Q: What is the starting design, and how does it sit?

A: It is an antibody Fv against a desulfoferrodoxin ferrous iron-binding domain-containing protein from Bacteroidota.

Target: MKKIILPFIFLTLFALASKADPAKKVNLIYKSDTLSIEIVHPVKNANDHYIDLIIVLIDDKEFKTYKPKKQTNINAELMKIVIPKLKKGSEIVVKTRCNQFGNKNGSLDVQ

Starting design: VH: EVQLLESGGGLVQPGGSLRLSCAASGFTVGKYYMSWVRQAPGKGLEWVSAISADGGGTYYADSVKGRFTISRDNSKNTLYLQMNSLRAEDTAVYYCAKHYNGEYYWGQGTLVTVSS VL: DIQMTQSPSSLSASVGDRVTITCRASQSDDSFINWYQQKPGKAPKLLIYADFLRHSGVPSRFSGSGSGTDFTLTISSLQPEDFATYYCQQESYSPITTFGQGTKVEIK

Backbone model:
């Protein structure tokens, strides 16, 4: 049986051991007016362990908020969003939250 | 509807022990992260402890490590906080809280007073 | 550890005033800020979660804003029922969390 005490501390700091289960990474690609979002979040059951909040910010302002009720598949939440033509230098930030616990963000400067 | 009812508070001498209970209804305790948060009279909120949904992770504020133990009994849908080696600074209202979708849902609190 | 510095610690304002309360986090990574209202003798009540989302039933005069390390709760037109103490809370990648020390809002 794997012990989740975080051995005292672990972070990842020690995180491997006992921390919340956020997404591992948020990958973003913007091209042809479309933002592709991949939230890497391996789970055993995509219907009860998933990303439950996705906030898309453009230049620090909310563009859109999504509240999924399940994950696309057991490895990731995937989505594509049409965003009207963005200017070079705009910053896209995607903030995500696991329904069990834990936050992870991704960012992209539009080229 | 989510409801959380804390109990087990009271007056206890320094060095003593007390166990708080939090009876939950409207959800299954073992499916959610659960926390204890306390508030000393006239002071702000202080997070105390949390337990993960699967029970494998327990978390404690430095001020209580080694003295307090969070646990739950899924058959009774109840969260517990065992408090040992109590000190005057542990005097507070203790709130049980459910964490769901990034939000805390709070109980009514139970008062623990530690004094001679 | 993340530290939350909340200001001011107290303020007095009149009905109808715009009130602003700020929180600064010592780190910015992967966090959401929640805001709570607490009236004497009651449990805290969630107002704002995820930096700026209003909790169900919260009046539209309450709003959250900010990014990075600096966050603000605004009450656009203070009402008599808004007398309370307000707390920010930072959540990040783990259940370990920190509350600001509180801001007491008094109505003149």

Numbering is sequential along each chain. All structures and outcomes here are computed from predicted interfaces, not measured.

Light-chain Phe32, Phe52 and Leu53 cover the target's strands around Leu53 and Ile55, while light-chain Asp30 and Asp51 form salt bridges with target Lys104 and Lys95. Heavy-chain Tyr33 and His99 and light-chain Glu91 and Pro95 surround Phe101, on a target loop.

Q: What do heavy-chain p.Gly56Asn and light-chain p.Pro95Gly do?

A: They are predicted to weaken binding sharply. Gly56 in CDR-H2 has no steady contact, while Pro95 in CDR-L3 rests against target Phe101. Glycine there may cost both packing and loop stiffness, but the mutant's placement is uncertain.

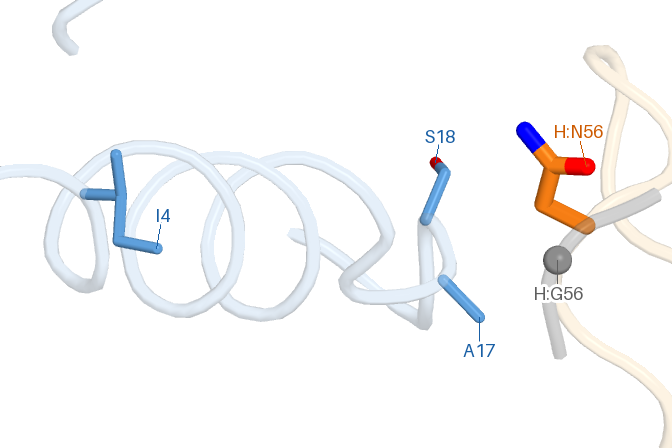
Heavy-chain p.Gly56Asn near target Ala17 and Ser18, with the old side chain gray, the new orange and target residues blue. Here and below, any dashes link polar atoms that lie close in one sampled model; the text follows the consensus of the predictions, so the two can differ.

Q: And light-chain p.Asp30Tyr with p.Pro95Gln?

A: This mutant is also predicted to weaken binding greatly. No reliable pose emerges, but tyrosine in CDR-L1 cannot keep Asp30's salt bridge to target Lys104, and Pro95's ring is again removed.

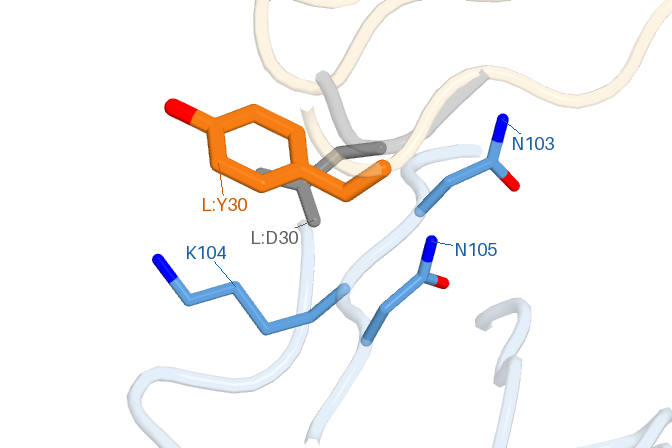
Light-chain p.Asp30Tyr beside target Asn103, Lys104 and Asn105.

Q: What about heavy-chain p.Gly102Trp and light-chain p.Glu91Asn?

A: Together they are predicted to weaken binding severely. Gly102 in CDR-H3 grazes target Arg97, and Glu91 in CDR-L3 lies against target Phe101. Tryptophan may crowd the interface, though the mutant has no dependable pose to show it.

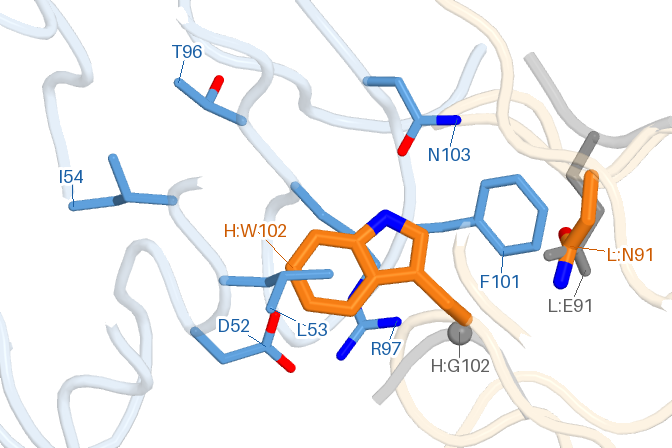
Heavy-chain p.Gly102Trp and light-chain p.Glu91Asn, overlaid on the parent's pose near target Arg97 and Phe101.

Q: How do heavy-chain p.Gly57Asn and light-chain p.Glu91Leu fare?

A: Predicted binding is essentially unchanged, so the parent sequence stays. Position 57 in CDR-H2 makes no steady contact either way. Leu91 keeps the packing on target Phe101 and the backbone hydrogen bond to target Asn103, suggesting that glutamate's charge is dispensable.

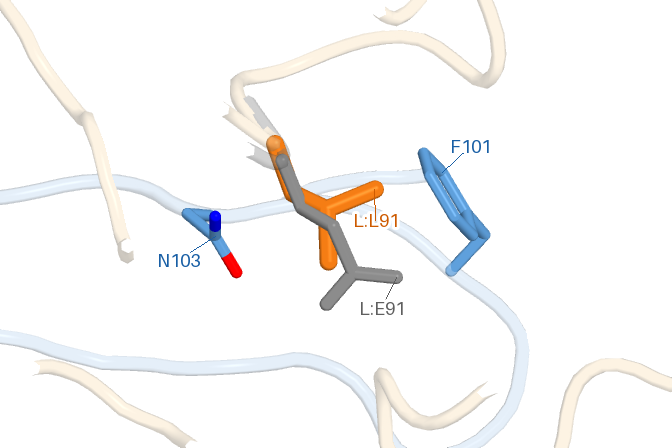
Light-chain p.Glu91Leu with target Phe101 and Asn103.

Q: What follows from heavy-chain p.Gly56Trp and p.Gly102Ile?

A: The pair is predicted to weaken binding substantially. Both glycines have little or no target contact, and the mutant cannot be placed reliably. Bulky replacements may clash or distort the loops.

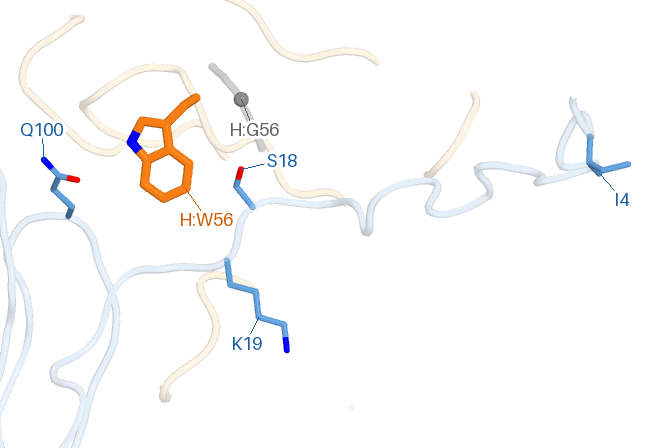
Heavy-chain p.Gly56Trp near target Ser18, Lys19 and Gln100.

Q: And heavy-chain p.His99Asn with light-chain p.Asp51Gly?

A: These are predicted to weaken binding greatly. The new pose is uncertain, but the changes remove a CDR-H3 ring lying against target Phe101 and the CDR-L2 charge paired with target Lys95. Either loss could matter.

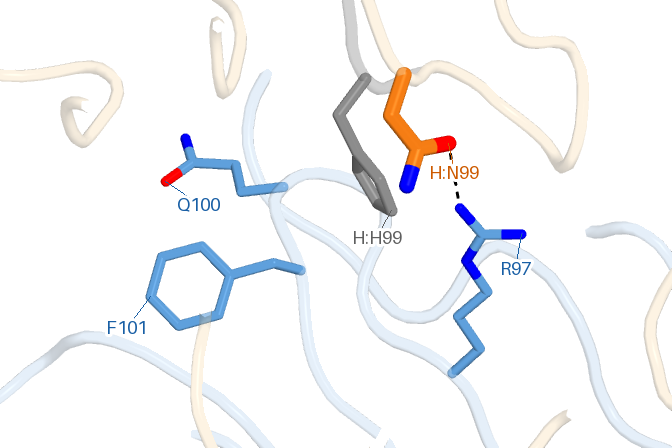
Heavy-chain p.His99Asn with target Arg97, Gln100 and Phe101.

Q: What about heavy-chain p.Gly57Asn with light-chain p.Tyr49Gln?

A: This mutant is predicted to strengthen binding and becomes the parent sequence. At framework position 49, tyrosine's hydrogen bond to target Lys67 gives way to one from glutamine to target Arg97. Heavy-chain Asn101 gains a backbone hydrogen bond with target Asn99 but leaves target Asp52, and light-chain Leu53 reaches target Thr65. Asn57 still has no steady contact, so the flexible, polar Gln49 is the likelier contributor, though it is never tested alone.

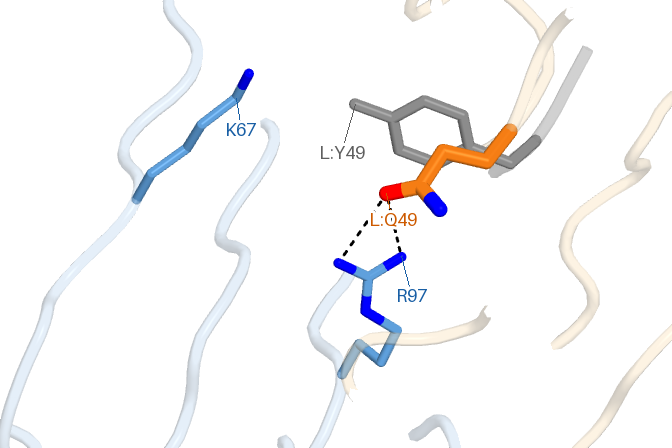
Light-chain p.Tyr49Gln with target Lys67 and Arg97.

Q: What do light-chain p.Phe32Leu and p.Ala50Gln do?

A: They are predicted to weaken binding markedly. Phe32 in CDR-L1 spans target Leu53, Ile55, Lys95 and Asn103, while Ala50 in CDR-L2 skims the same patch. Leucine may underfill it and glutamine crowd it, but the pose is unresolved.

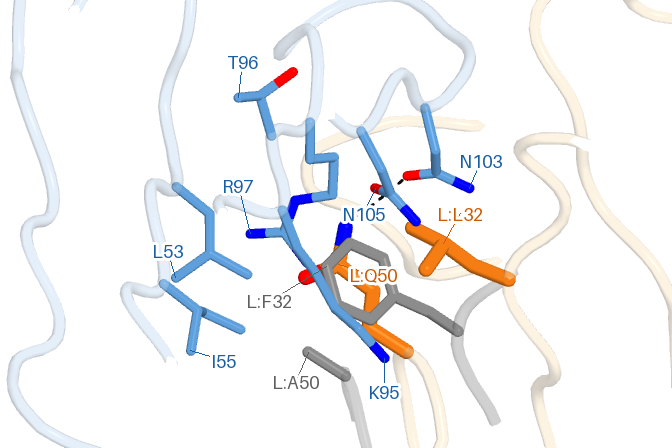
Light-chain p.Phe32Leu and p.Ala50Gln near target Leu53, Ile55 and Lys95.

Q: And light-chain p.Ala50Glu with p.Leu53Gly?

A: This pairing is predicted to weaken binding heavily. Glycine gives up CDR-L2's packing against target Leu53 and Thr65, and glutamate may push a charge against hydrophobic residues. With no trustworthy pose, both explanations are tentative.

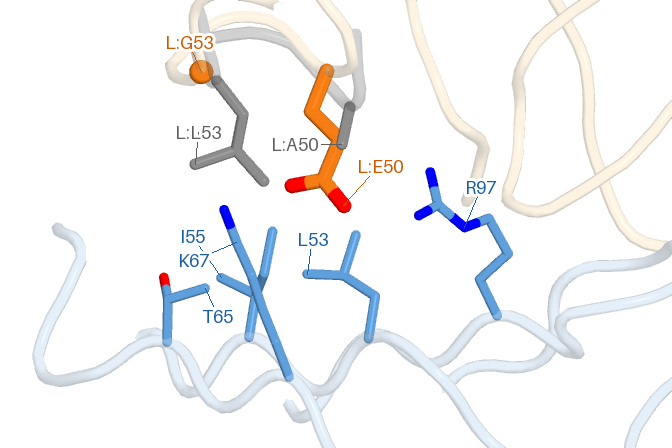
Light-chain p.Leu53Gly and p.Ala50Glu, overlaid on the parent's pose near target Leu53, Ile55 and Thr65.

Q: How do light-chain p.Phe52Leu and p.Ser92Gly compare?

A: They are predicted to weaken binding. In CDR-L2, Phe52 covers target Ile55 and Glu62, whereas leucine meets target Leu57 instead. In CDR-L3, Gly92 keeps the backbone pairing with target Asn103 but loses serine's additional hydrogen bond there. Heavy-chain hydrogen bonds to target Asn99 also disappear, despite new packing elsewhere.

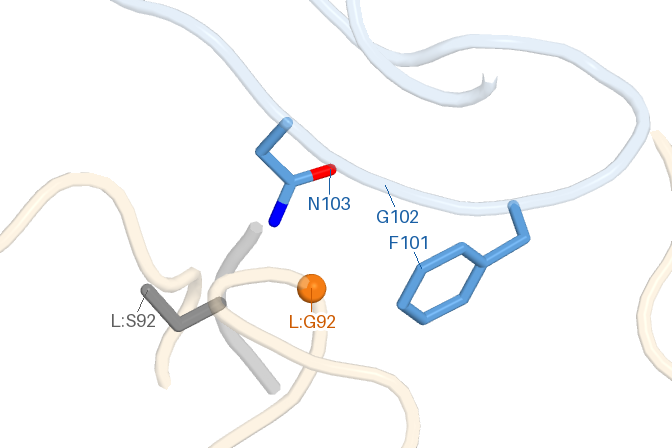
Light-chain p.Ser92Gly beside target Phe101, Gly102 and Asn103.

Q: What about heavy-chain p.Lys31Ala and light-chain p.Phe52Val?

A: The mutant is predicted to weaken binding considerably. Position 31 in CDR-H1 has no steady contact before or after. Val52 loses target Ile55 and only brushes target Glu62, so it is probably too short. Heavy-chain Tyr100 also loses its hold on target Asn99.

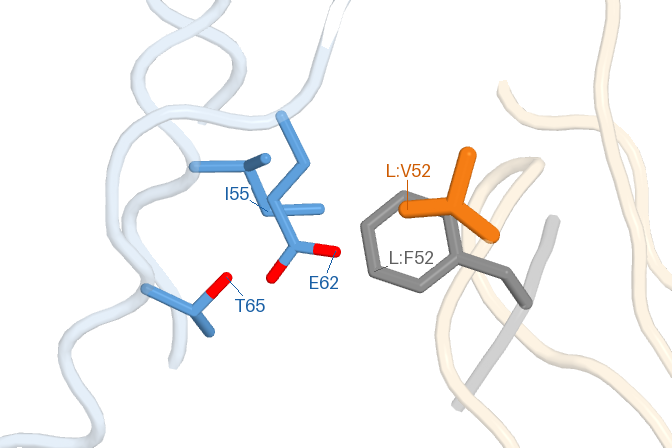
Light-chain p.Phe52Val with target Ile55, Glu62 and Thr65.

Q: And light-chain p.Phe52Leu with p.Ser94Gly?

A: These are predicted to weaken binding by a wide margin. Leu52 keeps target Glu62, but both it and light-chain Phe32 lose target Ile55, suggesting poorer hydrophobic coverage. Position 94 in CDR-L3 just grazes target Phe101 either way, though glycine may loosen the loop.

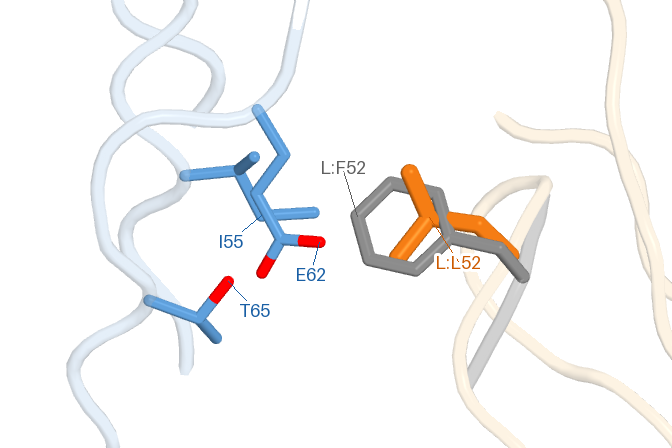
Light-chain p.Phe52Leu near target Ile55, Glu62 and Thr65.

Q: What happens with heavy-chain p.Gly102Asp and light-chain p.Phe32Tyr?

A: They are predicted to weaken binding drastically, leaving no credible pose. Aspartate might seem suited to nearby target Arg97, yet position 102 may lack room for a side chain. Tyrosine may also bury a hydroxyl against target Leu53 and Ile55.

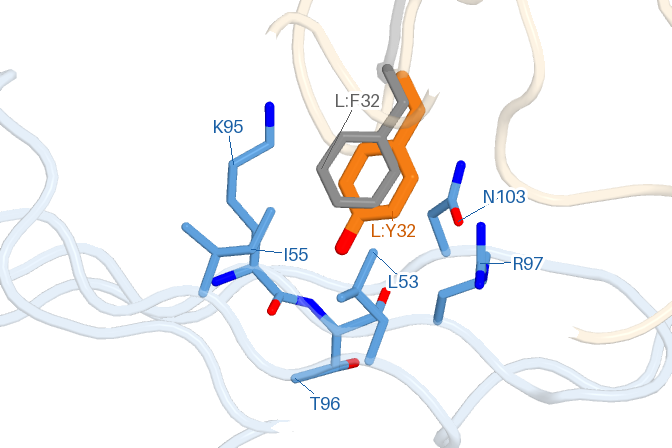
Light-chain p.Phe32Tyr among target Leu53, Ile55, Lys95 and Asn103.

Q: And light-chain p.Asp30Gln with p.Tyr93Val?

A: This mutant is predicted to weaken binding greatly. Gln30 keeps the hydrogen bond to target Asn105's backbone but leaves target Lys104, perhaps for lack of a negative charge. Position 93 in CDR-L3 touches the target only lightly either way. These modest shifts do not fully explain the drop.

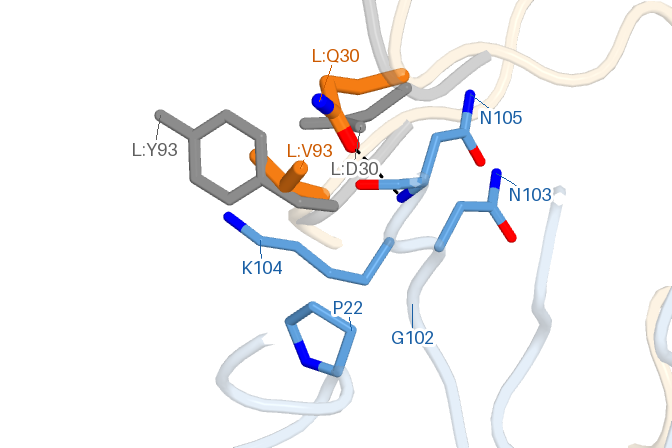
Light-chain p.Asp30Gln and p.Tyr93Val near target Pro22, Lys104 and Asn105.

Q: What do heavy-chain p.His99Tyr and light-chain p.Tyr93Ser do?

A: They are predicted to strengthen binding, and both enter the parent sequence. Tyr99 keeps target Phe101 and adds target Gln100, plausibly through its larger ring. Ser93 retains tyrosine's glancing contacts. Heavy-chain Asn101 regains target Asp52, and light-chain Asp30 gains packing and a hydrogen bond with target Asn103. The credit cannot be divided between the changes.

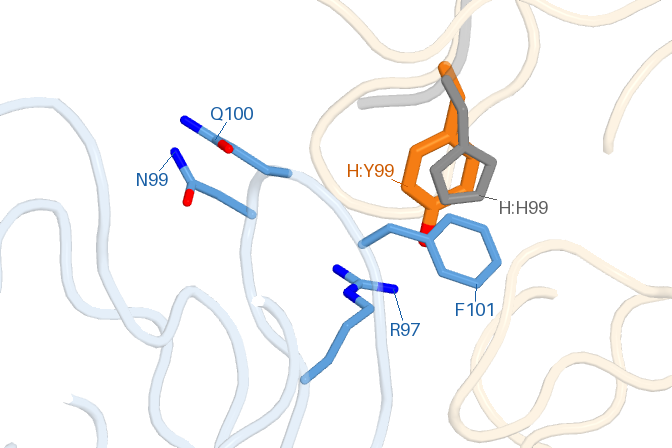
Heavy-chain p.His99Tyr with target Asn99, Gln100 and Phe101.

Q: What about light-chain p.Ala50Arg and p.Asp51Glu?

A: The pair is predicted to weaken binding sharply. Arginine may not fit where alanine skims target Leu53 and Ile55, and the longer glutamate may misplace the salt bridge to target Lys95. The pose is too uncertain to tell.

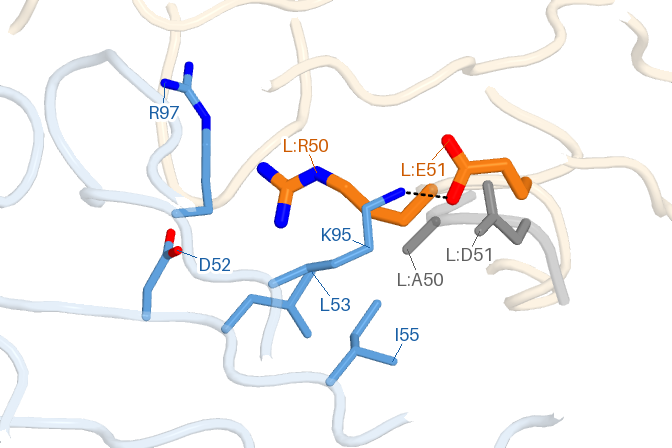
Light-chain p.Ala50Arg and p.Asp51Glu near target Leu53, Ile55 and Lys95.

Q: And light-chain p.Ala50Phe with p.Ser94Ile?

A: These too are predicted to weaken binding severely, with no convincing pose. Both enlarge residues that lightly touch the target. Polar, charged and aromatic replacements for Ala50 all fare badly, which suggests limited space, although each comes with another change.

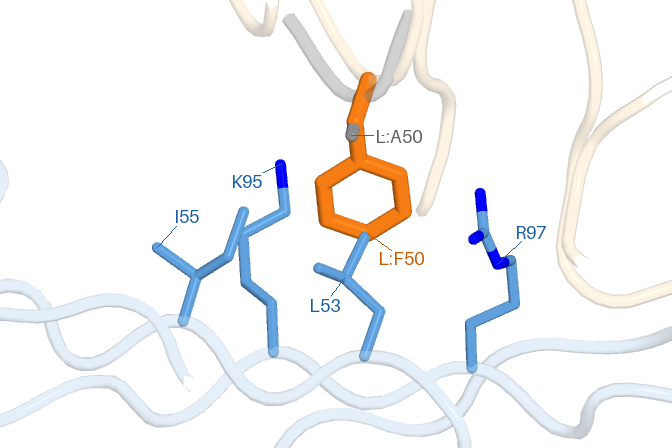
Light-chain p.Ala50Phe near target Leu53, Ile55 and Arg97.

Q: Which design comes out best?

A: The one carrying heavy-chain p.Gly57Asn and p.His99Tyr with light-chain p.Tyr49Gln and p.Tyr93Ser. It is predicted to bind far more strongly than the start, with a confidently modelled interface.

Final design: VH: EVQLLESGGGLVQPGGSLRLSCAASGFTVGKYYMSWVRQAPGKGLEWVSAISADGGNTYYADSVKGRFTISRDNSKNTLYLQMNSLRAEDTAVYYCAKYYNGEYYWGQGTLVTVSS VL: DIQMTQSPSSLSASVGDRVTITCRASQSDDSFINWYQQKPGKAPKLLIQADFLRHSGVPSRFSGSGSGTDFTLTISSLQPEDFATYYCQQESSSPITTFGQGTKVEIK

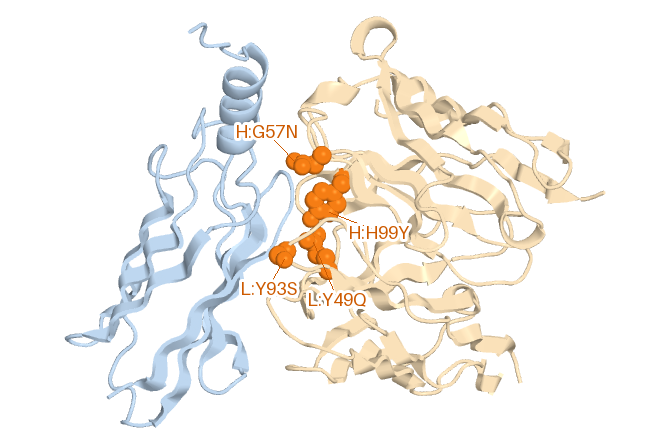
The final complex, with the target pale blue, the binder pale orange and changed side chains as orange spheres.

Q: What does this target want from a binder?

A: The predictions favor hydrophobic cover over target Leu53 and Ile55, from light-chain Phe32, Phe52 and Leu53. Around target Gln100 and Phe101 they favor rings: heavy-chain Tyr33 and Tyr99 and light-chain Pro95. Light-chain Asp30 and Asp51 suit target Lys104 and Lys95, while light-chain Gln49 and Ser92 and heavy-chain Tyr100 and Asn101 supply hydrogen bonds along the target stretch from Arg97 to Asn103.

They disfavor enlarging light-chain Ala50 or heavy-chain Gly56 and Gly102, shrinking the light-chain phenylalanines, and replacing those aspartates or Pro95. Because every mutant pairs changes, each single-position preference remains an inference.